# Mutating a minibinder against an HTH domain-containing protein

The target was an HTH domain-containing protein from Alphaproteobacteria.

Target sequence: MAEVKIHVDRLEDMASRFTAAWKKAEAGEAVDERHLSFESWSALTQALSVKRLELLKWLNAHEEPSIRSLSKSLHRDYRRVHEDVQILRTAGLIAGDSLHVECDRIHTEIAL

Starting binder sequence: MKKKKKLLKIAEQFQPAGVDFKKIFSEIKEIIKSINNKEESLRLMNEISKKYNFSKSQAKRFFYYIYLIDKLLAEENGKEPEITEKDLEELLKQ

This is the structural model for those sequences.
């Protein structure tokens, strides 16, 4: 699965998308999209800072065997890189047990 | 069952951010196994929230996610869901 769709909306909006996807699956349609729902722009930007986006881009383009190797590649402090990886794992953008980025593309929609 | 497993697979694709749902998904499955026992389900939901030190916002997202899965499963079986919005409000007060 190469794309994640990021939404900034209410839990009820996420529920509608989940429910619609379930109905498609019941009708025999393939559902192979991945969706992440943030409760606010503030929550999204707290997870996806400029440095964390750069870290994601690096991991998407380069294999890193460890957080220490990643920190050296980025020329950044180990503790801060470790923290960034943990935040991105909590957000669902890096796998929980590796340095695998969960997507090649992030698509966002912001309702005004 | 077959529909429960399929629903949980779709659920895994639609995650609220802010909690590492991928890491705790096995615990979510265990809660869903107990879903017909309302008291046990609510107890497990509260237990997991404390185990991972969820903030109030994180707990709300986690509880709502379980509530949604319960609701969809109940609809598939022609039943009323076990967990209500009032139950979620009570959990968040703890």

All structures and effects on binding described here came from computational prediction, not from laboratory measurement.

## Variant 1: K22N and L68V

In the starting binder, the first reference, Lys22 formed a salt bridge with target Glu102, and Leu68 in helix 4 touched target Ala15 and Phe18. The pair K22N and L68V was predicted to be about neutral for binding and was not kept. Asn22 lost the bridge, while Val68 retained both contacts, suggesting that the bridge mattered little.

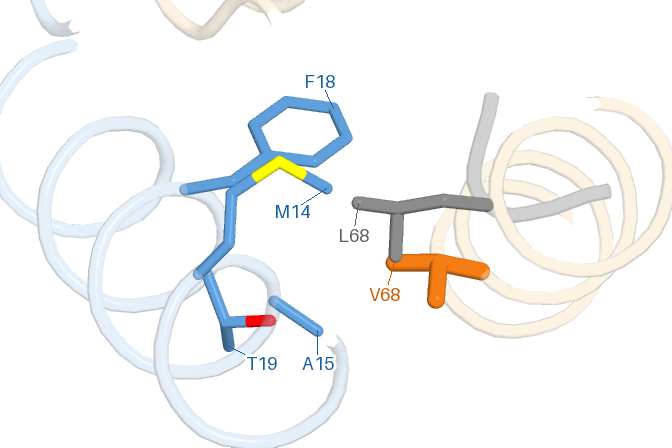
L68V beside target Ala15 and Phe18, with the old side chain gray, the new one orange and target residues blue. Each close-up shows one of several predicted models, with close polar atoms joined by dashes; the text goes by what most predictions agree on, which may be fewer bonds.

## Variant 2: D20N and Y65W

Binder loop residue Asp20 rested against target Thr90, and Tyr65 in helix 4 grazed target Met14. Grafting D20N and Y65W onto the reference improved its predicted grip, and both were carried forward. Asn20 hydrogen-bonded to the backbone of target Arg89, and Trp65 reached target Phe18. The larger ring plausibly buried more nonpolar surface, though neither mutation was tested alone.

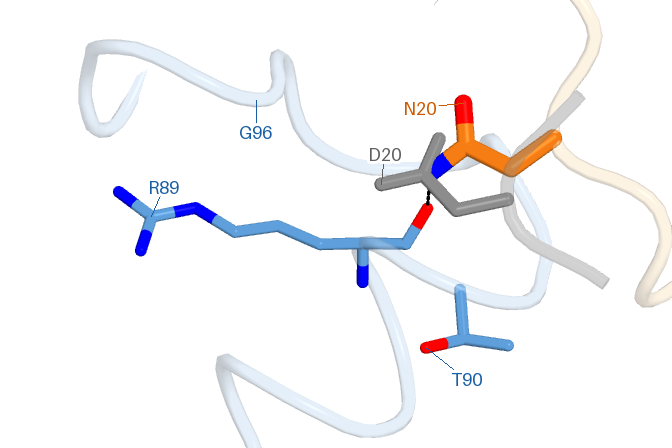
D20N beside target Arg89 and Thr90.

## Variant 3: F14Y and A17S

Binder Phe14, in helix 1, sat among target Arg17, Phe18, Ala21, Val31 and His35; binder Ala17 paired its backbone with target Ser37 and touched Phe38. The computed affinity with F14Y and A17S roughly equaled that of the reference, which stood. These contacts survived, and Ser17 added a hydrogen bond to the target's Ala91 backbone. Both sites apparently had room for a hydroxyl.

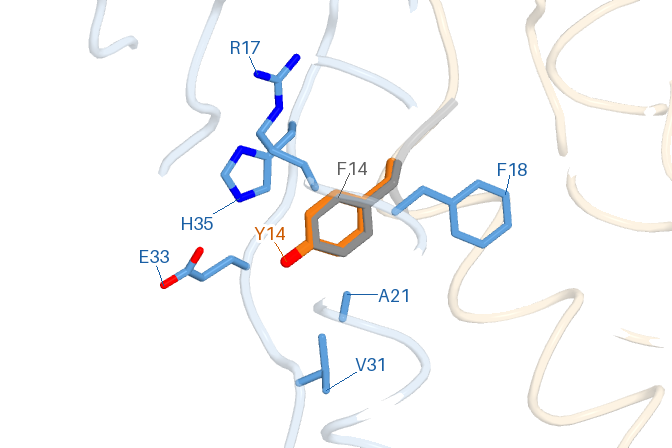
F14Y beside target Arg17, Phe18 and His35.

## Variant 4: Q13F, F14A and E76D

Binder Gln13, next to Phe14, hydrogen-bonded to the target backbone at Val31, Glu33 and His35, while binder Glu76 touched target Trp22. Here Q13F, F14A and E76D sharply lowered predicted binding. Phe13 traded hydrogen bonds for packing, Ala14 reached only target Arg17 and Phe18, and Asp76 lost Trp22. Removing both polar anchoring and nonpolar bulk probably contributed.

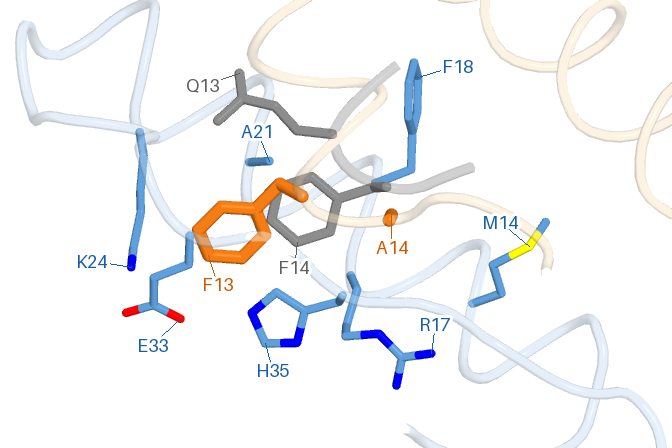
Q13F and F14A beside target Phe18, Glu33 and His35.

## Variant 5: I10L, A17N and L68E

Binder Ile10 touched target Phe18, Ala21, Trp22, Ala25 and Val31; binder Ala17 and Leu68 met the target's strand and helix, respectively. The combination of I10L, A17N and L68E was a predicted loser for binding. Leu10 lost Ala25, Asn17 lost the backbone pairing, and Glu68 exchanged packing for a hydrogen bond to target Thr19. A charge probably suited that nonpolar patch poorly.

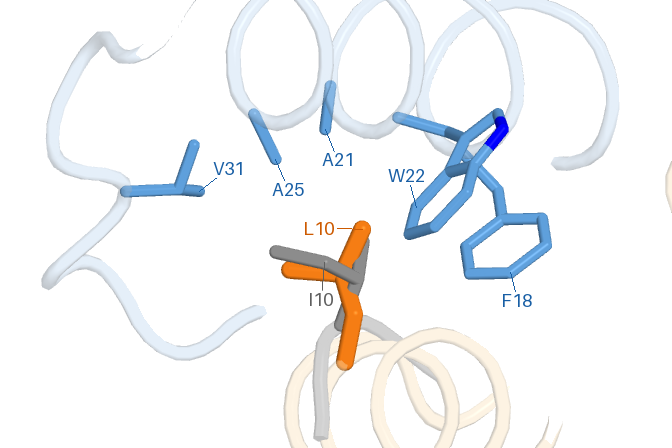
I10L beside target Phe18, Trp22 and Ala25.

## Variant 6: I10F, N20E and S57A

Binder Ile10 lay against the target helix, while Asn20 and Ser57 hydrogen-bonded to target Arg89 and Glu39, respectively. Adding I10F, N20E and S57A to the reference loosened its modelled grip. Phe10 kept the same partners, Glu20 bonded to target Thr90 instead, and Ala57 merely touched Glu39. Losing the serine's hydrogen bond may have contributed.

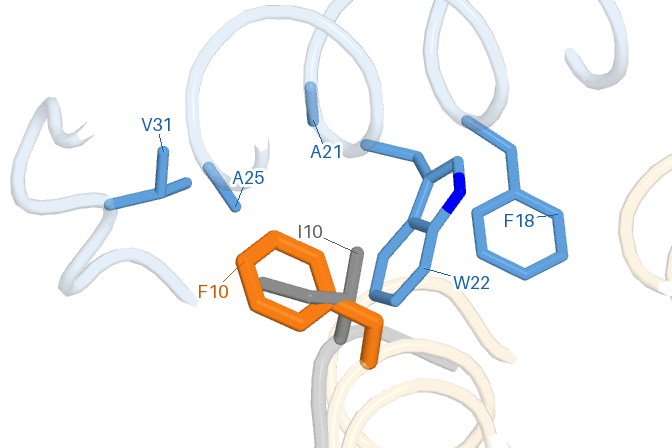
I10F beside target Phe18, Trp22 and Val31.

## Variant 7: K6W, Q15N and A17G

Binder Lys6 contacted target Trp22 and Ala25, while Gln15 and Ala17 touched target Leu36 and Phe38, respectively. The predicted affinity conferred by K6W, Q15N and A17G trailed that of the reference. Asn15 gained hydrogen bonds, but Trp6 lost the bond to the Ala25 backbone and Gly17 lost Phe38. Binder Leu7 and Ala11 also left target Phe18, suggesting that helix 1 sat less snugly.

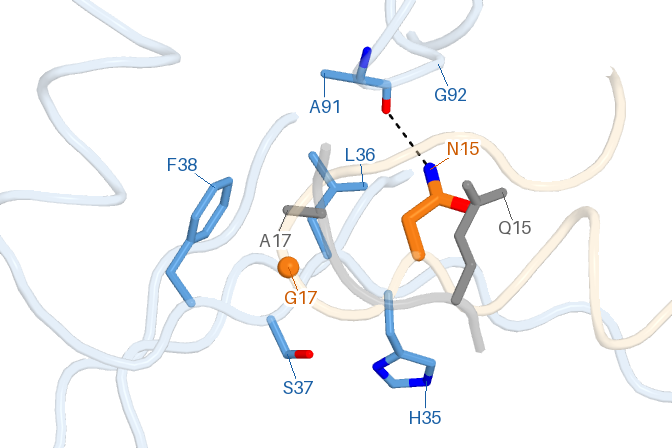
Q15N and A17G beside target His35, Leu36 and Phe38.

## Variant 8: L7F, F14L and V19A

Binder Leu7 spanned target Phe18 and Trp22, Phe14 lay between the target's helix and strand, and Val19 grazed target Thr90. Here L7F, F14L and V19A greatly lowered computed binding. Phe7 lost Phe18, Leu14 lost target Val31, and Ala19 made no lasting contact. All three remained hydrophobic, so shape probably mattered too.

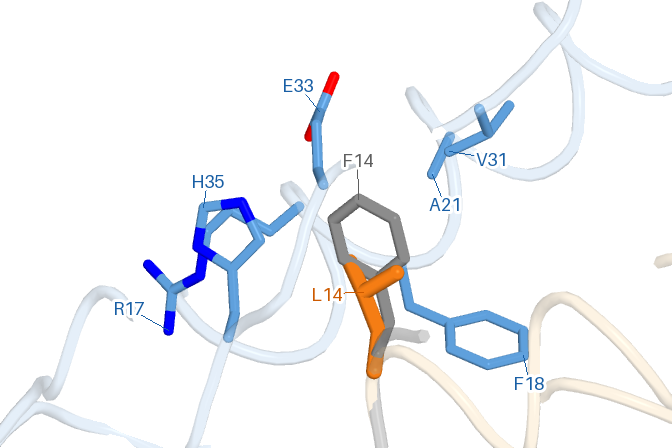
F14L beside target Phe18, Val31 and His35.

## Variant 9: Q15K and G18W

In the binder loop, Gln15 touched target Leu36, and Gly18 brushed target Thr90 and Ala91. Together, Q15K and G18W were a predicted winner for binding and gave the new reference. Lys15 paired its backbone with target Ser37 and bonded to the backbones of Thr90 and Ala91, at a helix end where exposed carbonyls can favor a positive charge. Trp18 covered target Phe38 and Glu39, plausibly adding useful packing.

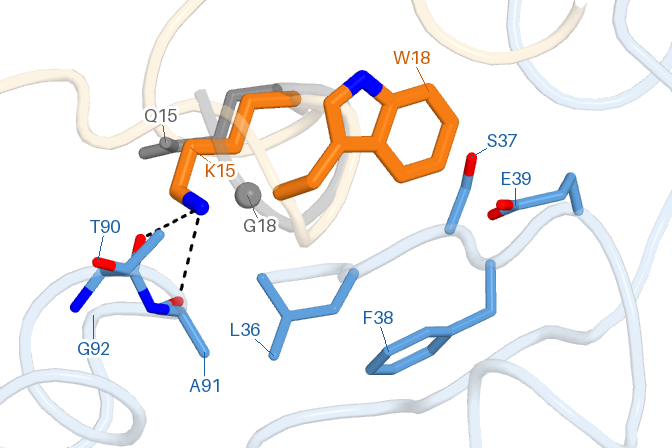
Q15K and G18W beside target Phe38, Glu39, Thr90 and Ala91.

## Variant 10: W18Y and E76T

Binder Trp18 covered target Phe38 and Glu39, while Glu76 touched target Trp22 near the like charge of target Glu26. Grafting on W18Y and E76T left the predicted grip about unchanged, and the reference stood. Thr76 hydrogen-bonded to Trp22 and Glu26, whereas Tyr18 made only glancing contacts. A gain and a loss may have cancelled.

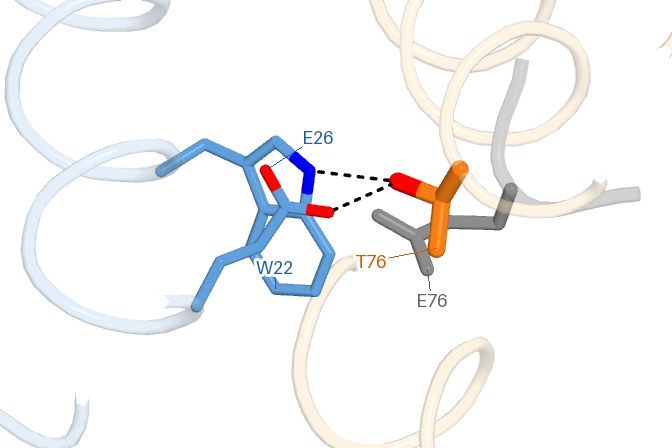
E76T beside target Trp22 and Glu26.

## Variant 11: F14R and L72S

Binder Phe14 and Leu72 both touched target Phe18, with Leu72 also reaching target Trp22. The affinity predicted with F14R and L72S fell far below that of the reference. The binder could not be placed reliably, so its new contacts were unknown. Putting charged and polar groups into the nonpolar patch was a likely cause.

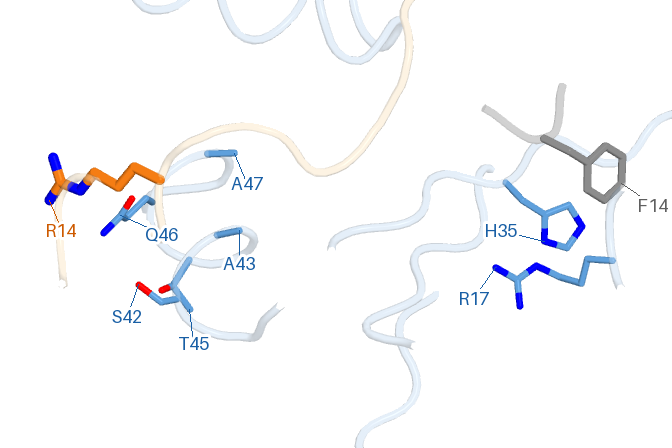
F14R, with the variant laid onto the earlier design's pose, shown with target residues including Arg17 and His35.

## Variant 12: K15Q, W18G and P81I

Binder Lys15 and Trp18 lay along the target strand, whereas Pro81 had no stable target partner. Here K15Q, W18G and P81I lowered predicted binding. Gln15 kept only target Leu36, Gly18 exchanged packing for a backbone bond to target Thr90, and Ile81 remained unengaged. Undoing both mutations of variant 9 probably explained the decline.

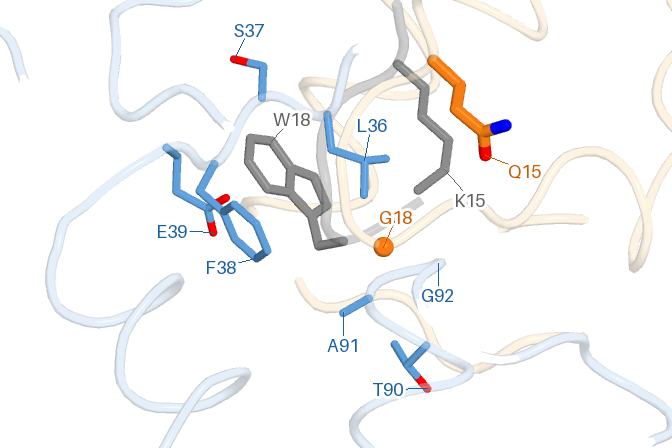
K15Q and W18G beside target Leu36, Phe38 and Thr90.

## Variant 13: K15R and K60R

Binder Lys15 bonded to the target backbone at Ser37, Thr90 and Ala91, and Lys60 touched target Leu11. The pair K15R and K60R was a heavy loser for predicted binding. Arg15 lost the Thr90 bond but gained backbone pairing with target His35, and Arg60 still touched Leu11. These modest changes did not explain so large a drop.

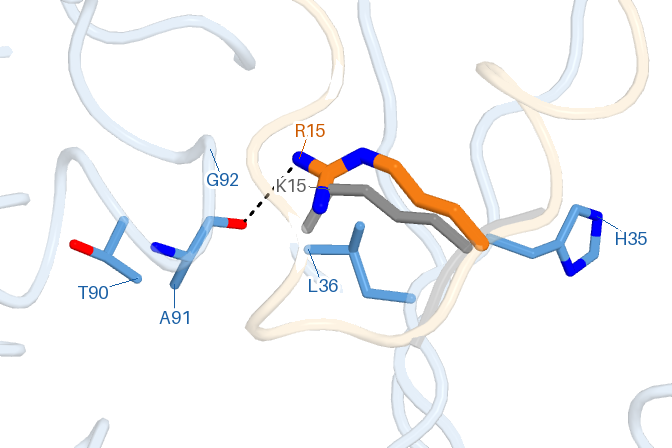
K15R beside target His35, Thr90 and Ala91.

## Variant 14: F14H, K60E and D70L

Binder Phe14 sat between the target's helix and strand, Lys60 touched target Leu11, and Asp70 had no lasting target contact. Grafting F14H, K60E and D70L onto the reference improved its modelled grip, and all three were kept. His14 retained target Arg17, Phe18 and His35 but lost Ala21 and Val31; Glu60 still touched Leu11, and Leu70 stayed unengaged. The contacts offered no clear reason for the gain.

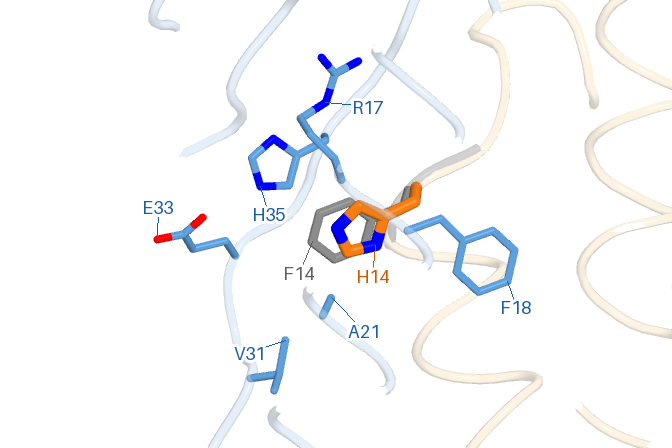
F14H beside target Arg17, Phe18 and His35.

## Variant 15: L7M and Q58L

Binder Leu7 bridged target Phe18 and Trp22, and Gln58 grazed target Glu39. The computed affinity with L7M and Q58L trailed far behind that of the reference. Met7 touched target Trp22 and Ala25 but left Phe18, while Leu58 remained peripheral. As in variant 8, losing Phe18 may have been costly, although contacts elsewhere also disappeared.

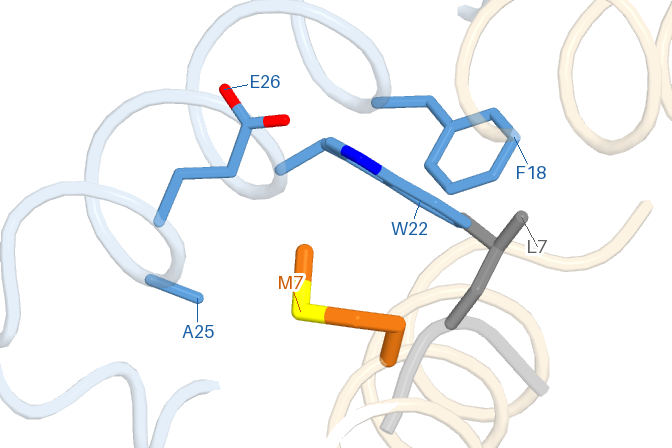
L7M beside target Phe18, Trp22 and Ala25.

## Variant 16: R61Y and I69E

Binder Arg61 formed a salt bridge with target Asp9, hydrogen-bonded to its backbone and to target Ser37, and touched target Leu11 and Met14. Binder Ile69 met target Phe18. Here R61Y and I69E steeply lowered predicted binding. Tyr61 touched only Met14 and Phe18, and Glu69 had no stable partner. Tyrosine apparently could not replace arginine's polar network, and glutamate probably suited Phe18 poorly.

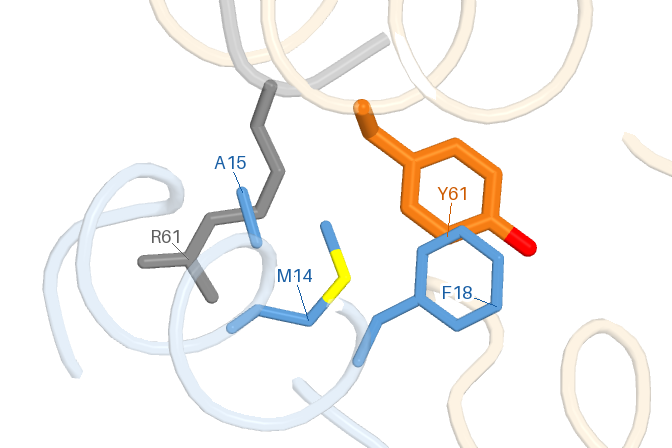
R61Y beside target Met14 and Phe18, with the old binder laid onto the new pose.

## Variant 17: L7Q and I10V

Binder Leu7 and Ile10 both rested against target Phe18 and Trp22. Together, L7Q and I10V were predicted to be a loser for binding by a wide margin. Neither new residue held a target contact, and the pose shifted, bringing binder Phe21 and Ile32 onto Phe18. A smaller, more polar face probably failed to anchor helix 1.

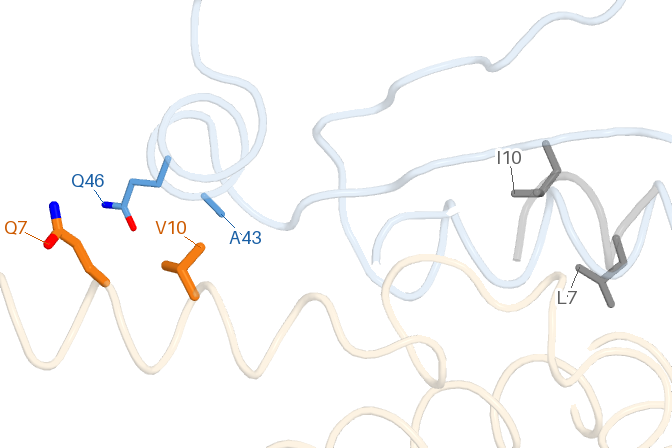
L7Q and I10V with target Ala43 and Gln46, the old binder laid onto the new pose.

## The final design

Variant 14 was the best overall, with predicted binding far better than that of the starting design. It carried F14H, Q15K, G18W, D20N, K60E, Y65W and D70L.

Final sequence: MKKKKKLLKIAEQHKPAWVNFKKIFSEIKEIIKSINNKEESLRLMNEISKKYNFSKSQAERFFYWIYLILKLLAEENGKEPEITEKDLEELLKQ

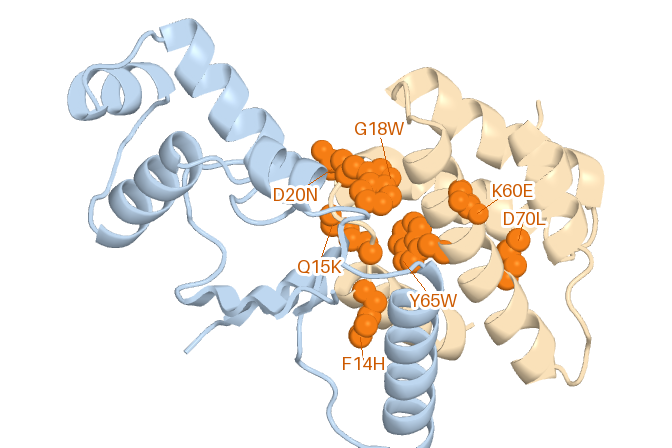
The final complex, with the target pale blue, the binder pale orange and side chains that differ from the start as orange spheres.

## What the target wanted from a binder

Because mutations were always combined, preferences at single positions remained inferences. The predictions favored a closely fitted hydrophobic face over target Phe18 and Trp22, built from binder Leu7, Ile10, Ala11, Trp65, Leu68, Ile69 and Leu72. Binder position 14 tolerated the rings of phenylalanine, tyrosine and histidine, whereas variants with alanine, leucine or arginine there fared much worse.

Along the target strand, the predictions favored hydrogen bonds from binder Gln13, Ser57 and the Ala17 backbone, plus a large aromatic side chain at binder position 18. They also favored binder Lys15 reaching the target backbone at Thr90 and Ala91, and binder Arg61 linking target Asp9 and Ser37.

They argued against strongly polar or charged substitutions in the hydrophobic face, reshaping binder Leu7 or Ile10, and assuming that a conservative swap such as lysine to arginine would be harmless.